The target is a nucleotidyltransferase family protein from an Ignavibacteria bacterium. Enzymes of this family transfer nucleotides onto other molecules, and the sequence here may be one domain of a longer protein.

Target sequence: MTEELDTLRRVVGKLEEGGFNYMLTGSMAMGFYSIPRMTRHSDIVIVLSDKDIGKFVRLFEEDFFVDEYMVRESWNSKLMFNIFDKKSLFKIDFIIMQNENYEVLKFERKRRFTFEGFEINVISIEDLIVSKLFWARNSESQSS

The modelled site mixes greasy and charged residues. Phe65, Val66, Met70, Phe84 and Leu89 offer nonpolar surface, while Arg40, Glu61, Asp67, Glu73, Lys86 and Lys91 bring charge. Met70 and Glu73 sit in a helix, Phe84 and Leu89 in strands, and Phe65 to Asp67 in a loop.

The binder is a nanobody, a single antibody domain that usually grips its target through three loops, CDR1 to CDR3. Residues are numbered sequentially along the chain, not by an antibody scheme.

Starting nanobody: EVQLVESGGGLVQAGGSLRLSCVASGITIKNLALAWYRQPPGNERDWVATIYGSQTDYADSVKGRFTVSRDNAKNTLYLQMNSLEPEDTATYYCWDANNDIWGQGTLVTVSS

This is the structural model for those sequences.
């Protein structure tokens, strides 16, 4: 198991232990649909209320660099925060789900994969394609 | 262009102290995850210390002897190395984990 997958496995284990609703998206998710990937991070969409930020931080703080102030700032204004595996420094980008109709539909369509002894929720291939097209249109990071 | 440049390496006797600096240009370091790694002669790069926000962490072999810190106004990451041992001899690198950028390294040699 690569360092990236080991980090992801541990993150998913903690999210499920804590009862968080989440799904993998982005380039790492493409790998579950057999598209080769070269990535230095994972992207996870998470349902996170302000009341659960403290629980989230405590769940991760032993094994991950996580900054509660940055999580709260992102919750209020930026909609994204990151954590880093203390072991490998592999980055996990958390995207806070907005309560909009299409975002809810993406979560309803997420798929459950079993891979190398762990299970994981992943964005559907259809919604992943749409997200890639939308992201490419709005953005600067097509070079990754 | 983002660059990281280490300095402060040199020859020091066992038990001595040395402070390494890593100056960043082209990027602001305040909210980055930054790390020190070291590569002993003929060996792989080993993690030494990390700083992110107010949090730090250290490899067991350096705990209590090394301190990582940063000065956001000078855009500079530091590694204070005390009680140096010959096993600390290595090229020391700073790393920006957010952007996957390495410095060129600075050599530390600890003589007995």
């Amino acid at each position: 198991m690569t360092e990236e997958l080991d980090t992801l496995r541990r993150v998913v284990g903690k999210l499920e232990e804590g009862g968080f609703n989440y799904m993998l998206t982005g380039s790492m998710a493409m790998g579950f649909y057999s598209i080769p990937r070269m990535t230095r991070h994972s992207d996870i969409v998470i349902v996170l209320s302000d009341k659960d930020i403290g629980k989230f931080v405590r769940l991760f703080e032993e094994d991950f660099f996580v900054d509660e102030y940055m999580v709260r700032e992102s919750w209020n204004s930026k909609l994204m925060f990151n954590i880093f595996d203390k072991k490998s420094l592999f980055k996990i980008d958390f995207i806070i789900m907005q309560n909009e109709n299409y975002e809810v539909l993406k979560f309803e369509r997420k798929r459950r994969f079993t891979f190398e002894g762990f299970e994981i929720n992943v964005i559907s291939i259809e919604d992943l394609i749409v997200s890639k097209l939308f992201w490419a249109r709005n953005s600067e990071s097509q070079s990754s | 262009e983002v660059q990281l440049v280490e300095s402060g390496g040199g020859l020091v006797q066992a038990g001595g102290s040395l402070r390494l600096s890593c100056v960043a240009s082209g990027i602001t370091i305040k909210n980055l995850a930054l790390a020190w790694y070291r590569q002993p002669p003929g060996n792989e790069r080993d993690w030494v210390a990390t700083i992110y926000g107010s949090q730090t962490d250290y490899a067991d072999s350096v705990k209590g002897r090394f301190t990582v810190s940063r000065d956001n106004a000078k855009n500079t990451l530091y590694l204070q190395m005390n009680s140096l041992e010959p096993e600390d001899t290595a090229t020391y690198y700073c790393w920006d984990a957010n952007n996957d950028i390495w410095g060129q390294g600075t050599l530390v040699t600890v003589s007995s």

In its modelled complex, CDR2 did much of the work. Tyr52 lay against the target's Phe65, Val66, Met70 and Phe84, with Thr50, Gln55 and Asp57 also meeting Phe65. CDR1 contributed Asn31 and Ala33, and CDR3 contributed Trp95, Ala97, Asn98 and Asp100.

Every structure and outcome below is computed, not measured: each mutation was judged by how favorably a structure prediction model rated the resulting interface. Each variant was built on the incumbent, the best design so far.

## Variant 1: positions 52 and 98

This variant put aspartate in place of Tyr52 in CDR2 and methionine in place of Asn98 in CDR3. Tyr52 touched four target residues, three of them nonpolar side chains in a row of contacts with Phe84; Asn98 also met Phe84.

The pair was predicted to bind worse, and the incumbent stayed. The model gave no reliable placement, so new contacts cannot be read. A charged aspartate probably suits that greasy surface poorly, but the two mutations cannot be separated.

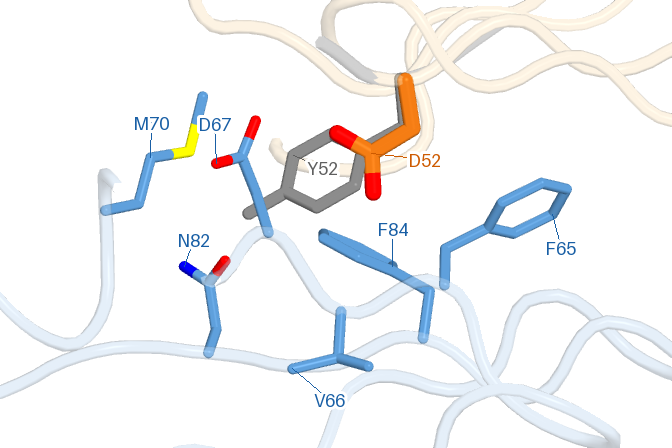
Aspartate in place of Tyr52, laid onto the earlier pose near the target's Phe65, Met70 and Phe84, with the old side chain gray, the new one orange and the target blue. The close-ups each come from a single predicted structure, whose polar contacts are dashed; only those that persist from model to model count as bonds in the text.

## Variant 2: position 98

Here tyrosine took the place of Asn98, which rested against the target's Phe84.

On its own, this mutation brought a predicted loss, leaving the incumbent in place. The complex was again too uncertain to show what Tyr98 touched. Tyrosine is much larger than asparagine, so crowding is a plausible cause.

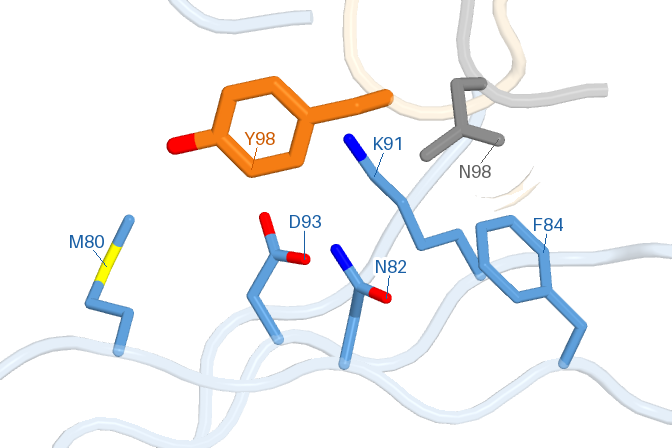
Tyrosine in place of Asn98, near the target's Asn82, Phe84 and Lys91.

## Variant 3: position 50

Tyrosine replaced Thr50, a CDR2 residue in contact with the target's Phe65.

The variant was predicted to bind worse and was not kept. No dependable contacts emerged for Tyr50. An aromatic side chain might have been expected to like Phe65, but tyrosine may simply be too big for a place held by threonine.

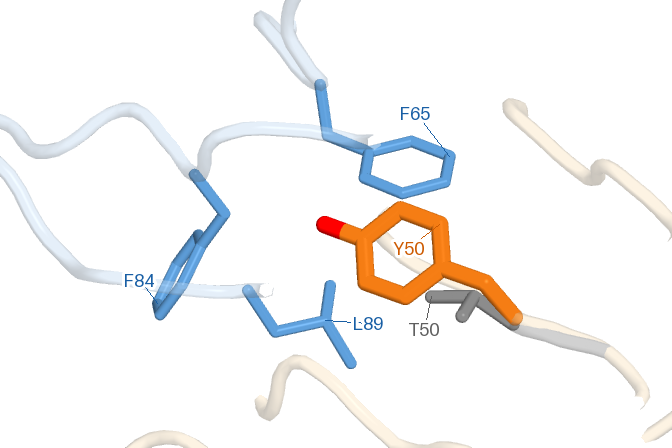
Tyrosine in place of Thr50, laid onto the earlier pose near the target's Phe65, Phe84 and Leu89.

## Variant 4: position 31

In CDR1, arginine was introduced in place of Asn31, whose one listed contact was the target's Met70.

A predicted gain followed, and this variant became the incumbent. Arg31 still lay against Met70, while adding a salt bridge with the target's Glu73 and a hydrogen bond to Ser74. The likely reason is charge: a positive side chain now faced a negative one.

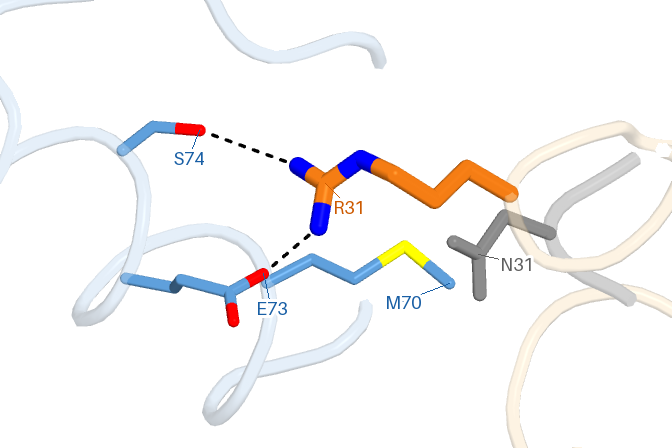
Arginine in place of Asn31, near the target's Met70, Glu73 and Ser74.

## Variant 5: positions 52, 56 and 57

Three CDR2 mutations came together: phenylalanine in place of Tyr52, aspartate in place of Thr56, and glutamate in place of Asp57. In the incumbent, Tyr52 met the target's Phe65, Met70 and Phe84 and hydrogen-bonded to the backbone of Asn82. Thr56 only grazed Phe65, and Asp57 rested on it.

The trio was predicted to bind better and was carried forward. Phe52 gave up the hydrogen bond but touched Phe65, Val66, Asp67, Met70 and Phe84. Glu57 kept Phe65 and gained a salt bridge with Lys86, while Asp56 had no lasting contact. A fully nonpolar ring probably suits this greasy patch, though the credit cannot be divided among the three.

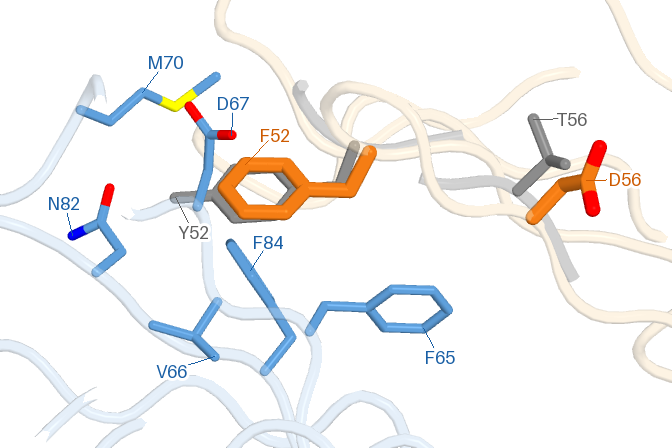
Phenylalanine in place of Tyr52 and aspartate in place of Thr56, near the target's Phe65, Met70 and Phe84.

## Variant 6: position 97

Leucine was placed at CDR3 position 97, where Ala97 sat against the target's Phe84.

The prediction hardly moved, so the incumbent stayed. Leu97 kept Phe84 and reached Leu89 as well, but the binder's Trp95 lost its own contact with Leu89. One nonpolar contact seems to have been traded for another.

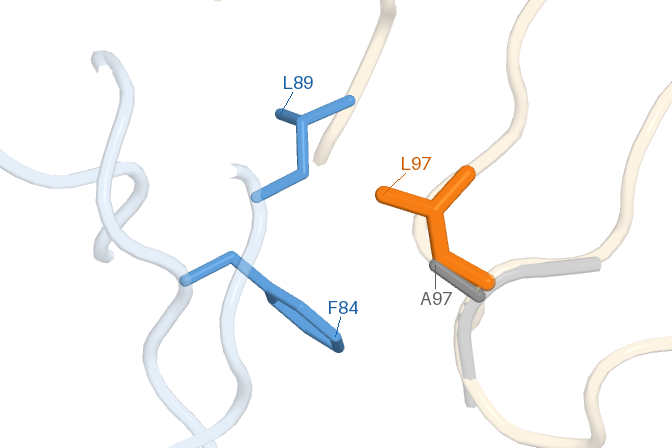
Leucine in place of Ala97, near the target's Phe84 and Leu89.

## Variant 7: positions 52 and 55

This variant combined serine in place of Phe52 with phenylalanine in place of Gln55. Phe52 touched five target residues, from Phe65 to Phe84. Gln55 lay on Phe65 and hydrogen-bonded to the backbone of Val66.

The result was a large predicted loss, and the pair was dropped. With no trustworthy pose, the new contacts are unknown. Serine is small and polar, a likely poor substitute for a nonpolar ring, but the share owed to Phe55 is unresolved.

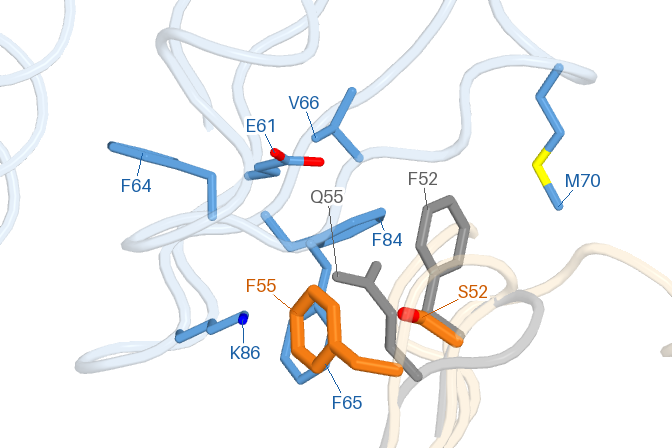
Serine in place of Phe52 and phenylalanine in place of Gln55, laid onto the earlier pose near the target's Phe65, Val66 and Phe84.

## Variant 8: position 97

Position 97 was tried again, this time with serine in place of the alanine that met the target's Phe84.

It was predicted to bind far worse, so Ala97 remained. Ser97 made only glancing contact with Phe84 and Leu89, and the binder's Phe52 no longer touched Asp67. The added polarity may sit badly beside Phe84, although these modest changes do not fully account for so large a drop.

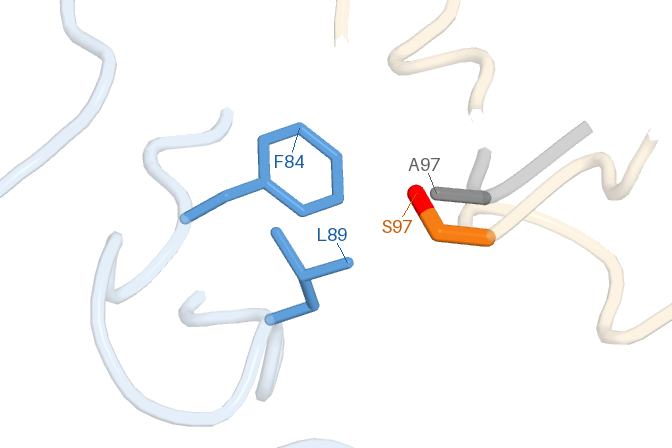
Serine in place of Ala97, near the target's Phe84 and Leu89.

## Variant 9: position 52

Asparagine alone replaced Phe52, with its broad contact across the target's Phe65, Val66, Asp67, Met70 and Phe84.

This single mutation carried a large predicted loss, and the incumbent held. The model settled on no clear arrangement for Asn52. A polar side chain probably cannot replace the nonpolar contact that phenylalanine supplied.

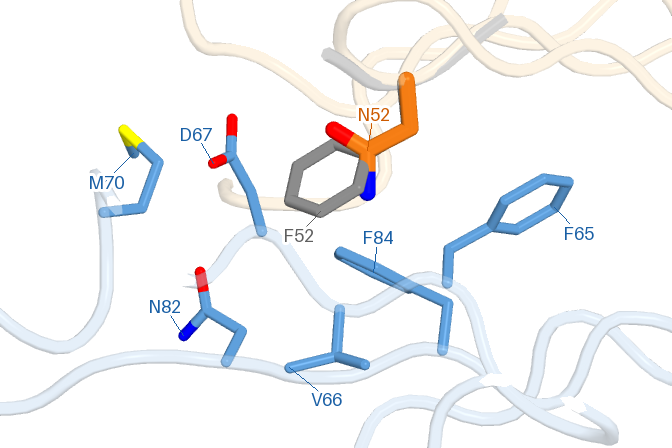
Asparagine in place of Phe52, near the target's Phe65, Met70 and Phe84.

## Variant 10: position 30

In CDR1, arginine took the place of Lys30, which had only a marginal contact with the target's Met70.

The variant was predicted to bind better and became the new incumbent. Arg30 formed a salt bridge with Glu73, the same acidic residue engaged by Arg31. Both lysine and arginine are positively charged, so the benefit probably lies in arginine's side chain reaching a partner that lysine had not.

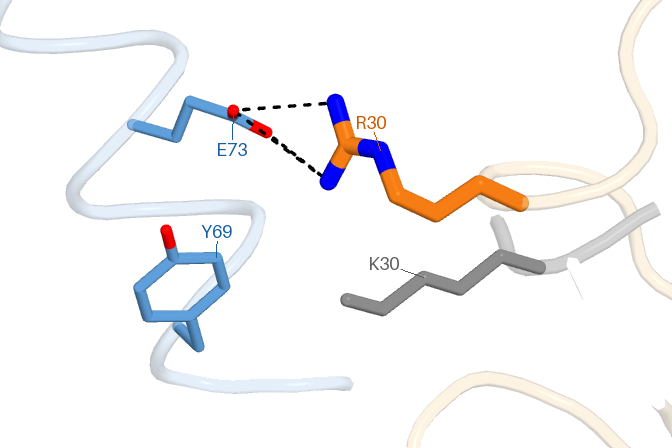
Arginine in place of Lys30, near the target's Tyr69 and Glu73.

## Variant 11: position 57

Aspartate returned at position 57 in place of Glu57, which touched the target's Phe65 and Lys86 and formed a salt bridge with the latter.

There was no real predicted change, and the incumbent was retained. Asp57 kept Phe65 but lost Lys86, presumably because its side chain is shorter. That salt bridge therefore seems to have added little to the predicted binding.

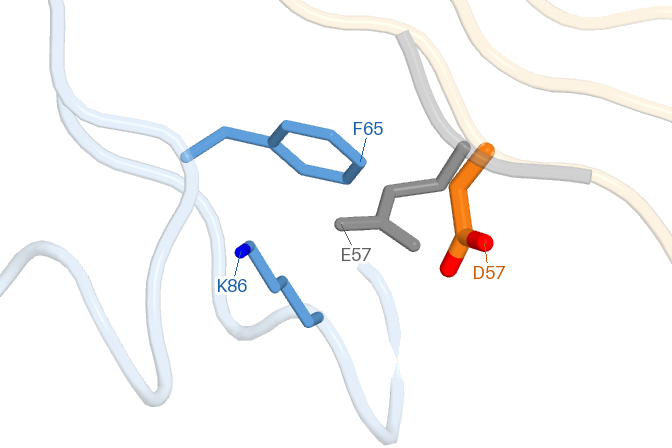
Aspartate in place of Glu57, near the target's Phe65 and Lys86.

## Variant 12: positions 30, 53 and 100

Three mutations were spread over the three loops: threonine in place of Arg30, histidine in place of Gly53, and glutamine in place of Asp100. Arg30 held its salt bridge with the target's Glu73, Gly53 lightly touched Asp67 and Met70, and Asp100 was paired with Arg40.

Together they were predicted to bind worse, and none was kept. His53 gained contacts with Asp67 and Met70, including a hydrogen bond to Asp67. Gln100 stayed near Arg40, now hydrogen-bonding to its backbone, but Thr30 made no stable contact. Two salt bridges were gone, as were hydrogen bonds from Arg31 to Ser74 and from Ser54's backbone to Asp67. Lost charge pairing is a reasonable suspect, but no one mutation can be blamed.

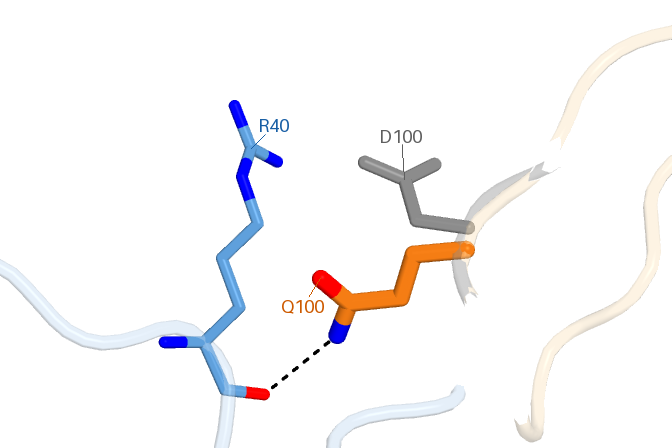
Glutamine in place of Asp100, near the target's Arg40.

## Variant 13: positions 31 and 98

Serine replaced Arg31 and threonine replaced Asn98. Arg31 touched the target's Met70, paired with Glu73, and hydrogen-bonded to Ser74 and the backbone of Met80. Asn98 met Phe84 and hydrogen-bonded to Asn82, while its backbone bonded to Lys91.

The double mutation gave a predicted loss, so the incumbent stood. Ser31 kept only Met70. Thr98 kept Phe84 and Lys91 but not Asn82, and Ser54's backbone hydrogen bond to Asp67 also disappeared. Uncharged serine cannot pair with Glu73, which probably hurt, though Thr98 may share the blame.

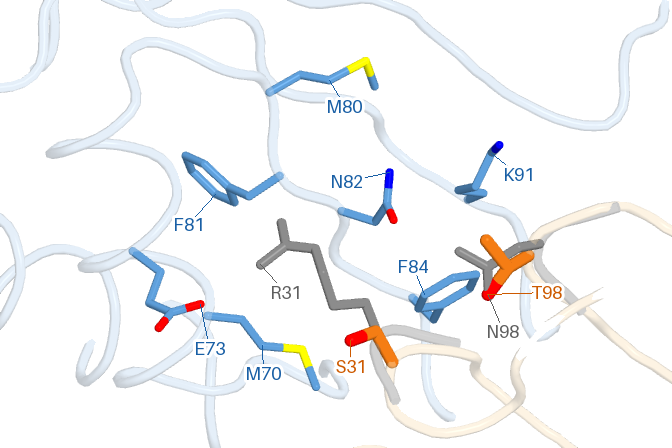
Serine in place of Arg31 and threonine in place of Asn98, near the target's Met70, Glu73, Asn82 and Phe84.

## Variant 14: positions 55 and 95

Methionine was placed at two sites, replacing Gln55 in CDR2 and Trp95 in CDR3. Gln55 lay on the target's Phe65 and hydrogen-bonded to the backbone of Val66; Trp95 rested on Leu89.

This brought a predicted gain, and the variant became the incumbent. Met55 touched Glu61, Phe65 and Val66. Met95 had only a faint contact with Leu89, but the binder's framework residue Tyr37 now met Leu89 instead. Nonpolar Met55 probably suits Phe65 and Val66, though the contribution of each methionine is unknown.

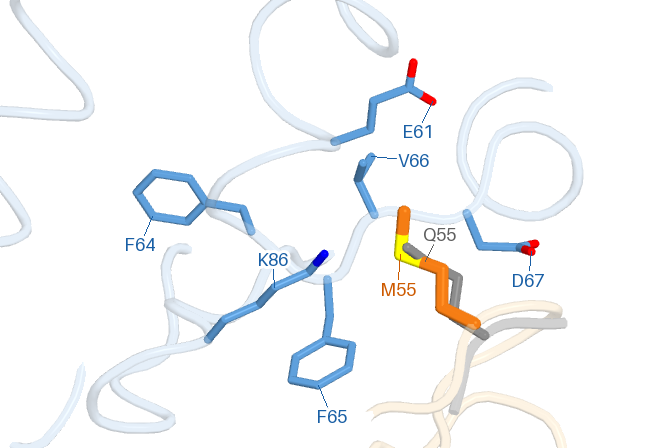
Methionine in place of Gln55, near the target's Glu61, Phe65 and Val66.

## Variant 15: positions 54, 95 and 98

Arginine replaced Ser54 and Met95, and threonine replaced Asn98. Ser54's backbone hydrogen-bonded to the target's Asp67, Met95 brushed Leu89, and Asn98 had its contacts with Asn82, Phe84 and Lys91.

The prediction was essentially level with the incumbent, which stayed. Arg54 added a salt bridge with Asp67, and Arg95 still only brushed Leu89. Thr98 again lacked the Asn82 hydrogen bond, while Tyr37 lost Leu89 and Ala97 lost Phe84. The new charge pair may have offset those losses.

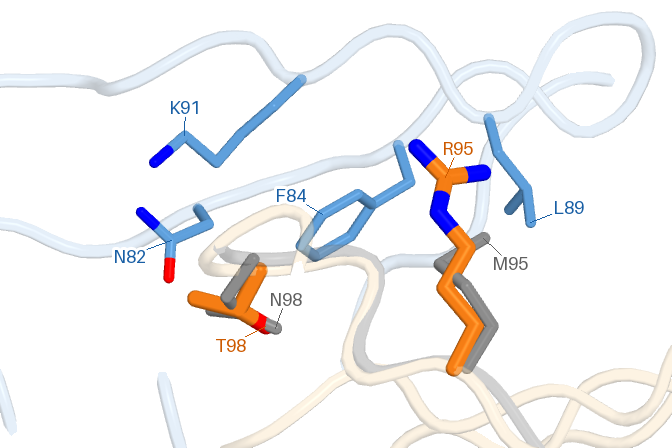
Threonine in place of Asn98 and arginine in place of Met95, near the target's Asn82, Phe84, Leu89 and Lys91.

## Variant 16: position 50

Isoleucine replaced Thr50, which still touched the target's Phe65.

It was predicted to bind far worse, and the incumbent was unchanged. Ile50 kept Phe65 and added Leu89, while Arg31 gained a hydrogen bond to Met80's backbone and Met55 reached Asp67. Against that, Tyr37 lost Leu89, Met55 lost Glu61 and Glu57 lost Lys86. These mixed contacts do not explain so large a loss.

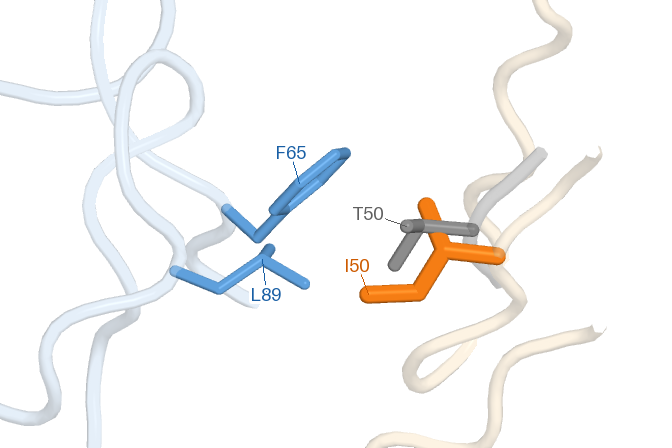
Isoleucine in place of Thr50, near the target's Phe65 and Leu89.

## What this target wants from a binder

The best design overall was the one that introduced Met55 and Met95, built on the earlier gains at positions 30, 31, 52, 56 and 57. It was predicted to bind far better than the starting nanobody.

Final nanobody: EVQLVESGGGLVQAGGSLRLSCVASGITIRRLALAWYRQPPGNERDWVATIFGSMDEYADSVKGRFTVSRDNAKNTLYLQMNSLEPEDTATYYCMDANNDIWGQGTLVTVSS

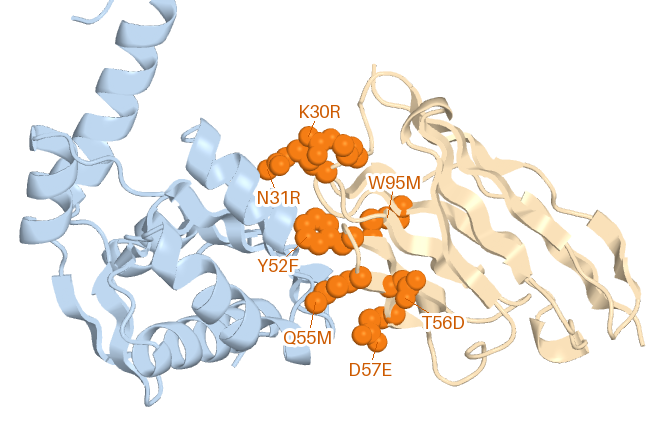
The whole final complex, with the target pale blue, the binder pale orange and the side chains that differ from the start shown as orange spheres.

The predictions favor a large nonpolar ring at binder position 52, against the target's Phe65, Val66, Met70 and Phe84. Phenylalanine appeared in a winning variant, while asparagine alone was costly and variants carrying aspartate or serine also lost. Polar replacements there are best avoided.

They also favor arginine at positions 30 and 31, facing the target's Glu73. Each arginine gave a predicted gain as a single mutation, and the variants that removed one did worse, though always alongside other changes.

Small side chains look safest at two positions. At 50, threonine outdid both tyrosine and isoleucine. At 97, alanine outdid serine by a wide margin, while leucine was about as good, so the concern there is polarity more than size. Asn98 is worth keeping over tyrosine; threonine is less settled, having appeared in one losing variant and one that drew level.

Methionine at 55 is promising beside Phe65 and Val66, but it was tested only together with Met95. At 57, glutamate and aspartate were nearly interchangeable, so the salt bridge with Lys86 looks optional. Asp100's pairing with Arg40 is uncertain too: it was lost in a losing triple variant, yet it is not among the contacts of the final model.

The broad lesson is to match nonpolar side chains to the greasy patch and positive charge to Glu73, and to remember that extra contacts alone do not guarantee a better prediction.